An exposed phenylalanine on a strand of the target, a DUF4440 domain-containing protein from Lactobacillaceae, is the most distinctive residue of this binding site. The binder is a 92-residue minibinder that meets it with two helices and the adjoining loops.

Target sequence: MTVKINEERAVARVVHQQVQGMLEKNLELLDQVIAPNAKLVHITGTVQSKAEWLQQIRLGRMHYFSSHEVLFQVVVKGKQAQVVMRNELDARIYGFRNTWPLQSKVELVKGPHGWQIIASHASMY

Starting binder: QSLDEMTFKEIIVIIYAHMYEFYLKGDQKLGKKNLKEFERNQEKQFSEDDLKTLYAVKDALKEKYGDAKLTPKEAEEARRKFIEEYLKKLNQ

Backbone model:
Amino acid sequence: MTVKINEERAVARVVHQQVQGMLEKNLELLDQVIAPNAKLVHITGTVQSKAEWLQQIRLGRMHYFSSHEVLFQVVVKGKQAQVVMRNELDARIYGFRNTWPLQSKVELVKGPHGWQIIASHASMY
Amino acid sequence: QSLDEMTFKEIIVIIYAHMYEFYLKGDQKLGKKNLKEFERNQEKQFSEDDLKTLYAVKDALKEKYGDAKLTPKEAEEARRKFIEEYLKKLNQ
Repeated sequence: MTVKINEERAVARVVHQQVQGMLEKNLELLDQVIAPNAKLVHITGTVQSKAEWLQQIRLGRMHYFSSHEVLFQVVVKGKQAQVVMRNELDARIYGFRNTWPLQSKVELVKGPHGWQIIASHASMY
Repeated sequence: QSLDEMTFKEIIVIIYAHMYEFYLKGDQKLGKKNLKEFERNQEKQFSEDDLKTLYAVKDALKEKYGDAKLTPKEAEEARRKFIEEYLKKLNQ
């Protein structure tokens, strides 16, 4: 018997892979799940390109130790999707070690190779 | 605009103001808990000078906004205006 994988599960997997990539410092996985033209808005309001965002992780300016998921909501409309998640994220961000109460609004589009992240807006809750 | 171009003190102002914005617009019990936890963690790590900046920012936000309950739009504007004004003062 084949279990049907719906679009909501596929979107959730991609966003969870982003979190996994952050925790493992897996730049290859992060490169896979984030679209080339993505814009990522930092908790400080700073807008980063995909390359800039990956570079901060590569350099260790954003270093993630663990994540506890407290909210995860998926909405899919055709080839577009949005995830709102809340994580208690143990991380050192630009020298500040804290367990960050991080909310992320993540936007995805489905391309020929599956779902990819095109935008992420981080804020604190 | 790049975080690489900001001083550590400027980043303290921005981060704390964003946490205070949530306090003003959201669940104030959770917001207060988050602010206290952040302060406690930095007391273990920050220099005396950086802690002085942190508490000055905290005092300034409390004096200006207190425990006000704001709409999300009002809280966002409050945070943006506070950051602009405080960074200007900090850099004089």

That phenylalanine is target Phe96, surrounded at the start by binder Phe8, Ile11, Ile12 and Ile15 from helix 1, Phe38 from helix 2 and Phe46 from a loop. The binder's N-terminal loop lies near target Thr44, Arg61 and Tyr94, and both helices reach target Tyr125. All structures and binding outcomes here are computed, and none is measured. Mutations are always in the binder, and each mutant is built on and compared with the running best, initially the starting design.

What happens when F22H/F38N replaces a phenylalanine in each helix with a polar residue?

Result: Predicted binding is weaker, so the starting design stays. Phe22 lies against target Met124 and Tyr125, whereas His22 meets target Pro101. Asn38 keeps contact with target Phe96 and hydrogen bonds to the Arg97 backbone, but gives up Asn98 and Trp100. The binder also shifts on the target. Lost aromatic packing is a plausible cause, though neither mutation can be singled out.

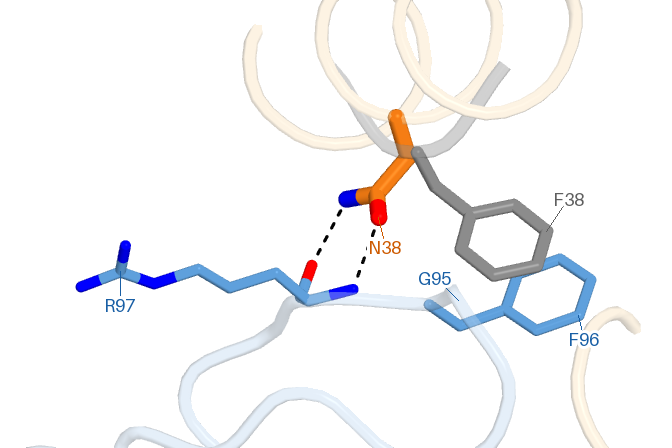
F38N near target Gly95, Phe96 and Arg97, with the old binder laid onto the new pose, the old side chain gray, the new one orange and target residues blue. In every panel, a dashed line is a polar contact in that particular model; some don't hold up in repeat predictions, and the text doesn't count them.

How does L3V/E37R fare, shortening a side chain in the N-terminal loop and reversing a charge on helix 2?

Result: The mutant scores above the starting design and becomes the running best. Leu3 touches target His42, Thr44 and Tyr94, while Val3 sits against Thr46 and Tyr94. Glu37 only grazes target Asn98, but the longer Arg37 rests on target Thr99 and hydrogen bonds to its backbone. Together these changes appear to outweigh the loss of a hydrogen bond from binder His18 to the target Ile43 backbone.

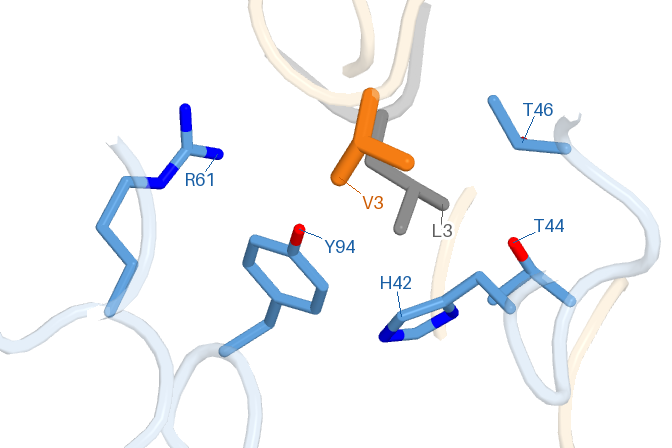
L3V beside target His42, Thr44, Thr46 and Tyr94.

What does Q42Y/F46L do, adding a ring to helix 2 and removing one from the following loop?

Result: The pair is predicted to destabilize the complex greatly and is dropped. Tyr42 keeps the hydrogen bond that Gln42 makes to the target Arg97 backbone, adds one to Asn98 and lies along Phe96, Arg97 and Asn98. Leu46, like Phe46, touches target Phe96. However, binder Arg37 and Gln45 lose their hydrogen bonds to the target backbone, so the local gains may come at their neighbors' expense.

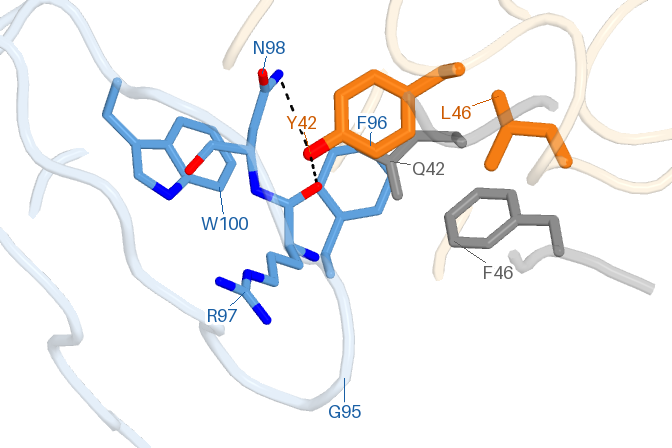
Q42Y/F46L with target Phe96, Arg97, Asn98 and Trp100.

What follows from R37L/F38V, which makes adjacent helix 2 positions aliphatic?

Result: Predicted binding is much weaker, and the running best is unchanged. Leu37 cannot form arginine's side-chain hydrogen bond to target Thr99 and hardly reaches the target. Phe38 spans target Phe96, Asn98 and Trp100, of which the small Val38 retains only Asn98. Binder Phe8 and Ile11 also leave target Phe96, suggesting that the disturbance spreads to helix 1.

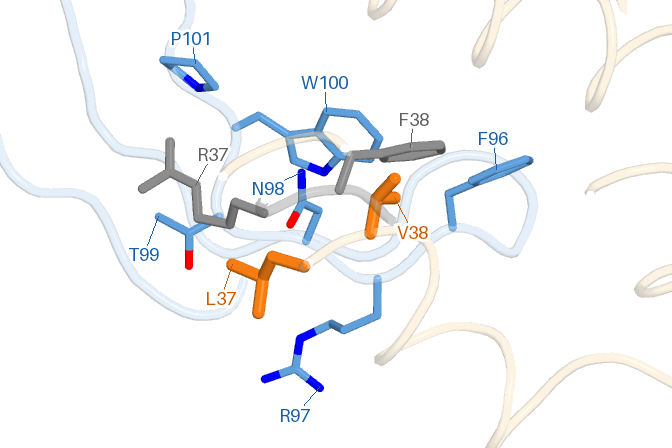
R37L/F38V along the target stretch from Phe96 to Pro101.

What if V3L alone returns leucine to the N-terminal loop?

Result: This mutant scores below the running best, so Val3 stays. Leu3 regains target His42 and Thr44 in place of Thr46, while binder Arg37 no longer rests against target Thr99. The comparison isolates position 3 and favors valine in this background, possibly because it helps seat helix 2.

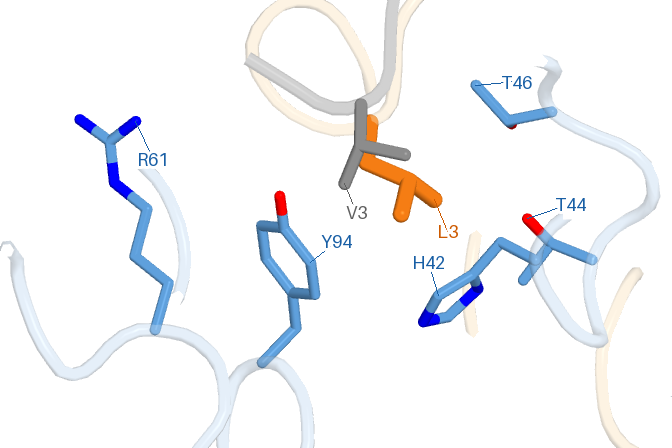
V3L among target His42, Thr44, Thr46 and Tyr94.

How does helix 2 respond to L30K/F38W, which introduces a charge and a larger ring?

Result: The mutant scores far below the running best and is set aside. No reliable placement on the target emerges, so its new contacts are unknown. Beforehand, Leu30 touches target Tyr125, and Phe38 fits among target Phe96, Asn98 and Trp100. Lysine may suit the first spot poorly, or tryptophan may crowd the second.

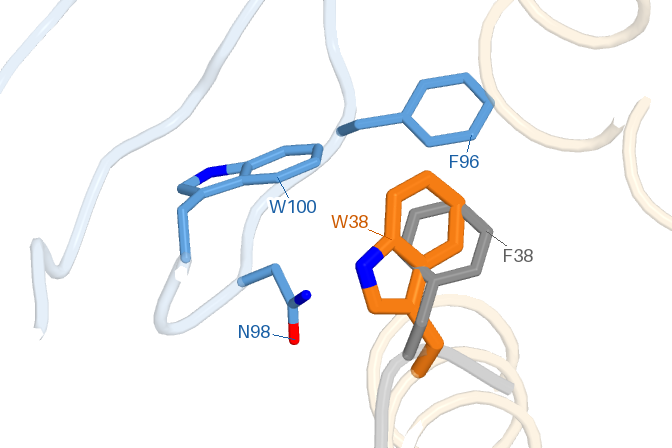
F38W shown with target Phe96, Asn98 and Trp100.

What is the effect of I15L/F22L, two leucine substitutions in helix 1?

Result: They are predicted to weaken binding and are not kept. Leu15 stays on target Phe96 but trades isoleucine's contact with Trp100 for Ile43. Leu22 keeps target Tyr125 and adds Met124. Although binder His18 and Gln45 gain hydrogen bonds to the target backbone, binder Leu30 and Asn34 lose their hold on the target's Pro101 and Tyr125 patch, which may matter more.

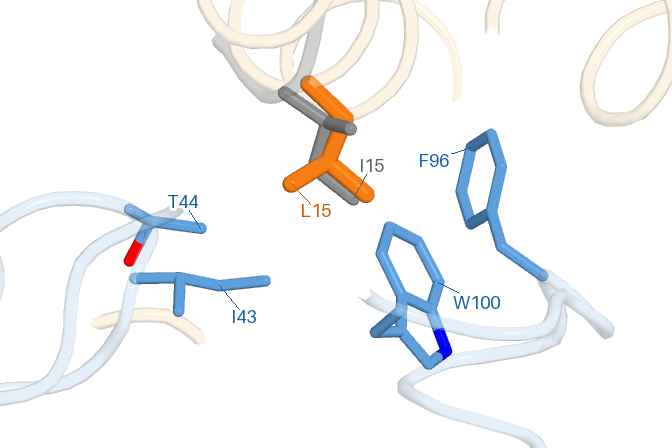
I15L near target Ile43, Thr44, Phe96 and Trp100.

Where does M19G/F38Q rank, with a side chain removed from helix 1 and an amide placed on helix 2?

Result: It scores far below the running best, which stands. The complex cannot be modelled with confidence. Glycine has nothing to replace the contact of Met19 with target Met124 and tends to loosen helices, while glutamine lacks the flat hydrophobic face that Phe38 offers target Trp100. Either change could be responsible.

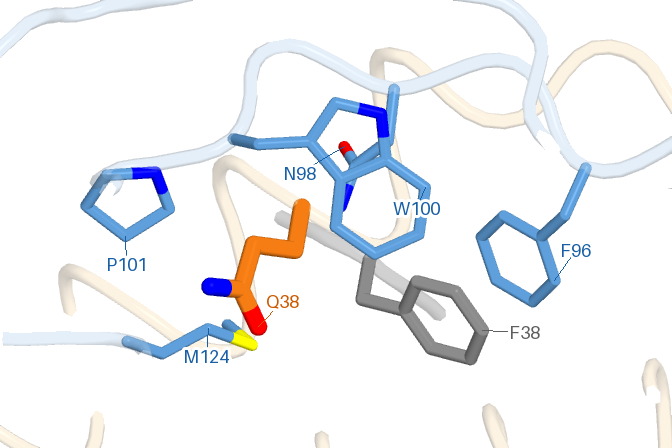
F38Q shown with target Phe96, Asn98, Trp100 and Met124.

What does F46L do on its own, in the loop after helix 2?

Result: It is predicted to stabilize the complex greatly, and Leu46 joins Val3 and Arg37 in the running best. Both the old and new side chains touch target Phe96, and binder Phe38 loses its contact with that ring, so the contacts do not explain the gain. Since Q42Y/F46L is built on the same parent, its poor showing now points to Tyr42, at least alongside Leu46.

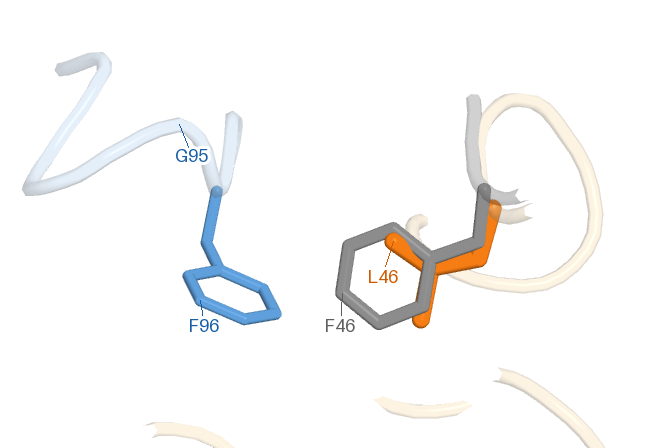
F46L next to target Gly95 and Phe96.

What comes of I11E/L30P, placing an acid in helix 1 and a proline in helix 2?

Result: Predicted binding is far weaker, and both are discarded. Glu11 still meets target Phe96, but brings a charge where isoleucine offers only hydrocarbon. Pro30 has no lasting contact to replace that of Leu30 with target Tyr125, and binder Phe22 and Asn34 also let go of that tyrosine. An unfavorable charge and a helix distorted by proline are both reasonable explanations.

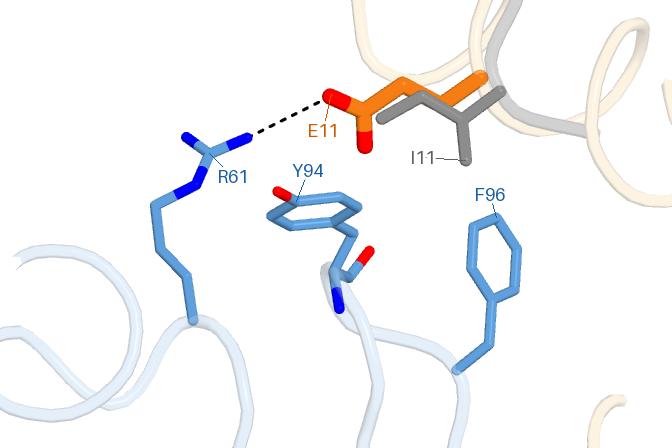
I11E with target Arg61, Tyr94 and Phe96.

How does I12V/R37H compare, with a shorter side chain on each helix?

Result: The pair is predicted to weaken binding sharply, leaving the running best as it is. Val12 touches target Phe96 as Ile12 does, though with less surface to offer. His37 only brushes target Asn98 and Thr99, without arginine's backbone hydrogen bond. This echoes R37L/F38V and suggests that arginine's reach matters, although neither mutant isolates it.

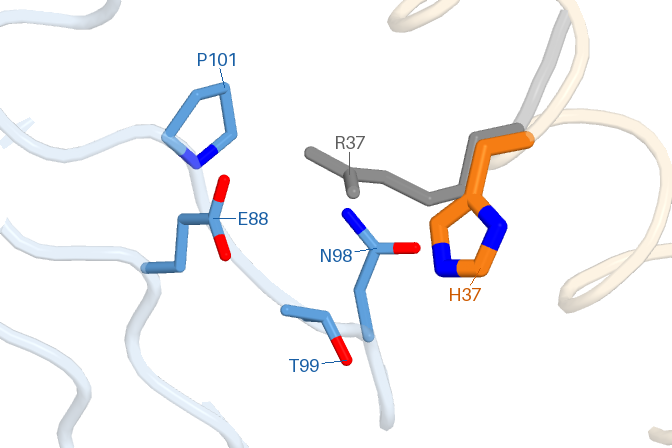
R37H near target Glu88, Asn98, Thr99 and Pro101.

What happens when V3L/F22A combines the loop leucine with a small residue in helix 1?

Result: Predicted binding is stronger, and both mutations enter the running best. Leu3 exchanges target Thr46 for Thr44 and keeps Tyr94. Ala22 still touches target Tyr125 despite losing its ring, and binder His18 gains a hydrogen bond to the target Thr44 backbone. Because V3L alone scores below its earlier parent, Ala22 may supply the gain by letting helix 1 settle. However, Leu46 is now present too and could alter the preference at position 3.

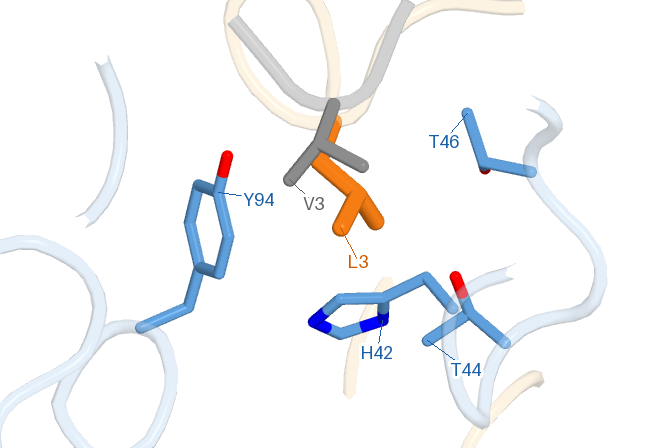
V3L against target His42, Thr44, Thr46 and Tyr94.

What does F8D/Q42M change, making a helix 1 position acidic and a helix 2 position hydrophobic?

Result: Predicted binding is about the same, and the running best is retained. Asp8 remains against target Phe96, as Phe8 is. Met42 gives up glutamine's hydrogen bond to the target Arg97 backbone and contacts Phe96, while binder Ile15 leaves that ring. Both positions may be tolerant, or opposing effects may cancel.

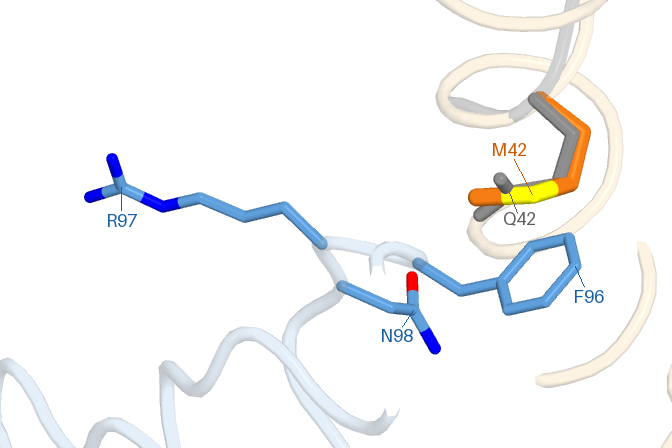
Q42M beside target Phe96, Arg97 and Asn98.

What if F8Y adds a hydroxyl to the ring early in helix 1?

Result: The mutant scores about level with the running best, so Phe8 stays. Tyrosine meets target Phe96 just as phenylalanine does, and its hydroxyl finds no hydrogen bond to the target. Together with the previous mutant, this suggests that position 8 is undemanding.

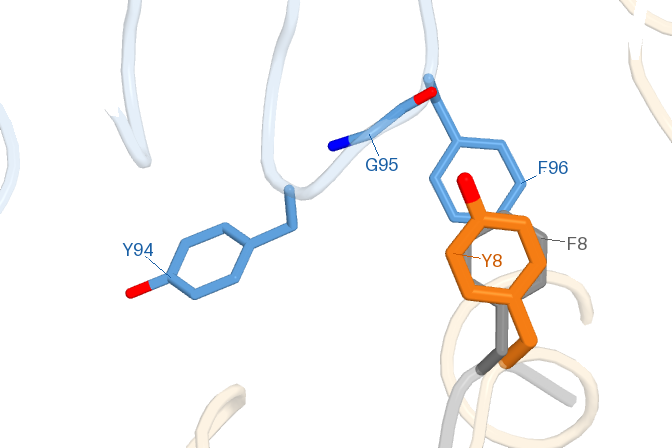
F8Y near target Tyr94, Gly95 and Phe96.

How does L3Y fare, bringing an aromatic ring into the N-terminal loop?

Result: Predicted binding is essentially unchanged, and Leu3 remains. Tyr3 keeps leucine's contacts with target Thr44 and Tyr94, adds His42 and hydrogen bonds to Thr44. The additions bring no clear benefit, perhaps because the new hydrogen bond merely replaces one with water.

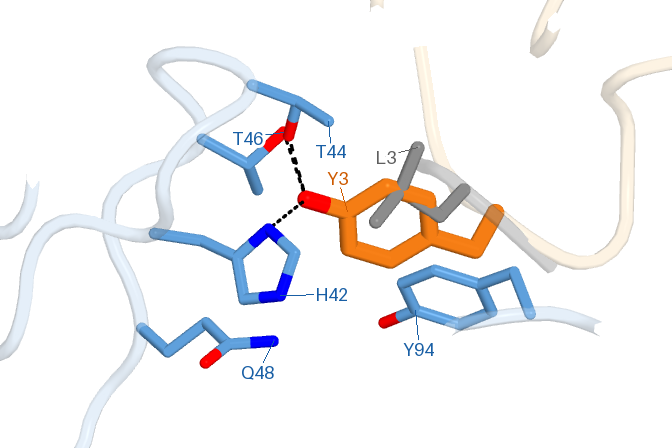
L3Y among target His42, Thr44, Thr46 and Tyr94.

What is the effect of D4W, exchanging that loop's acid for a large ring?

Result: The predicted stability of the complex hardly moves, and Asp4 is kept. Aspartate forms a salt bridge with target Arg61 and a hydrogen bond to Tyr94. Trp4 instead lies against target Gln56, Arg61 and Tyr94, and binder His18 loses its bond to the target Thr44 backbone. Broad surface contact seems to compensate for the lost polar interactions.

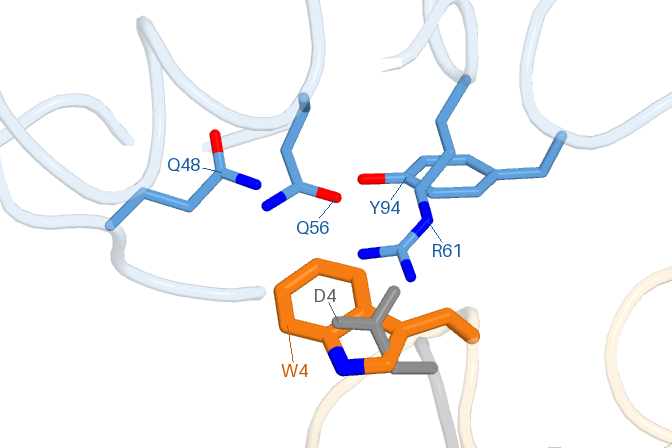
D4W with target Gln48, Gln56, Arg61 and Tyr94.

Where does D4E/F38M rank, lengthening the loop acid and putting a flexible chain on helix 2?

Result: It scores below the running best and is not carried forward. Glu4 keeps the charge but only skims target Gln56, Arg61 and Tyr94, losing aspartate's salt bridge and hydrogen bond. Met38 retains target Asn98 but not Trp100, and binder Ile12 and Leu46 come away from target Phe96. New contacts elsewhere apparently fail to compensate, and either mutation may contribute.

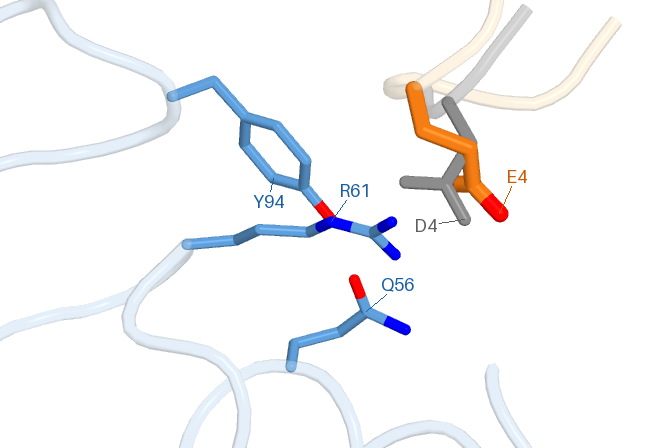
D4E near target Gln56, Arg61 and Tyr94.

The best design overall is the one reached with V3L/F22A. It differs from the start by F22A/E37R/F46L, has a confidently modelled interface and is predicted to bind far more strongly.

Final binder: QSLDEMTFKEIIVIIYAHMYEAYLKGDQKLGKKNLKRFERNQEKQLSEDDLKTLYAVKDALKEKYGDAKLTPKEAEEARRKFIEEYLKKLNQ

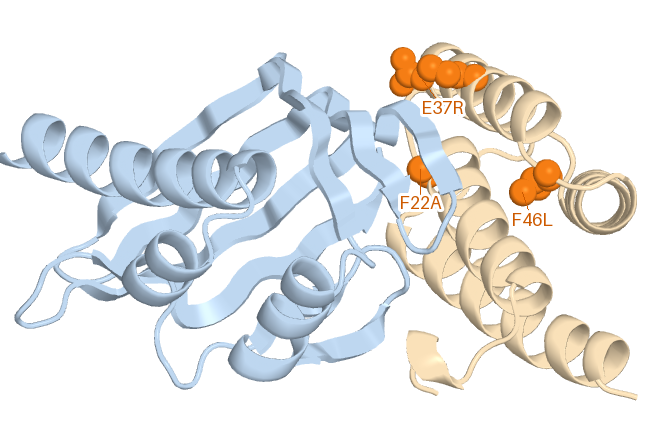
The whole final complex, with the target pale blue, the binder pale orange and the side chains that differ from the start as orange spheres.

For this target, the predictions favor a hydrophobic enclosure around its Phe96, built from binder Ile11, Ile12, Ile15 and Leu46, with more freedom at position 8. Leucine over phenylalanine at 46 is the clearest single preference. They also favor binder Phe38 against target Asn98 and Trp100: every mutant replacing it scores lower, although each carries a second mutation. At the target's Pro101, Met124 and Tyr125 patch, the favored binder set is Met19, Leu30 and Asn34, with alanine sufficient at 22.

Around this core, the predictions favor polar side chains that reach the target backbone: binder Arg37 to Thr99, Gln42 and Gln45 to Arg97, and His18 to Ile43 and Thr44. In the binder's N-terminal loop, position 3 accepts leucine or tyrosine, with valine preferred to leucine in one background, and position 4 can engage target Arg61 through aspartate or tryptophan. The predictions argue against tyrosine at 42 and, on the evidence of paired mutations only, against shortening Arg37, a charge at 11, glycine at 19, and lysine or proline at 30.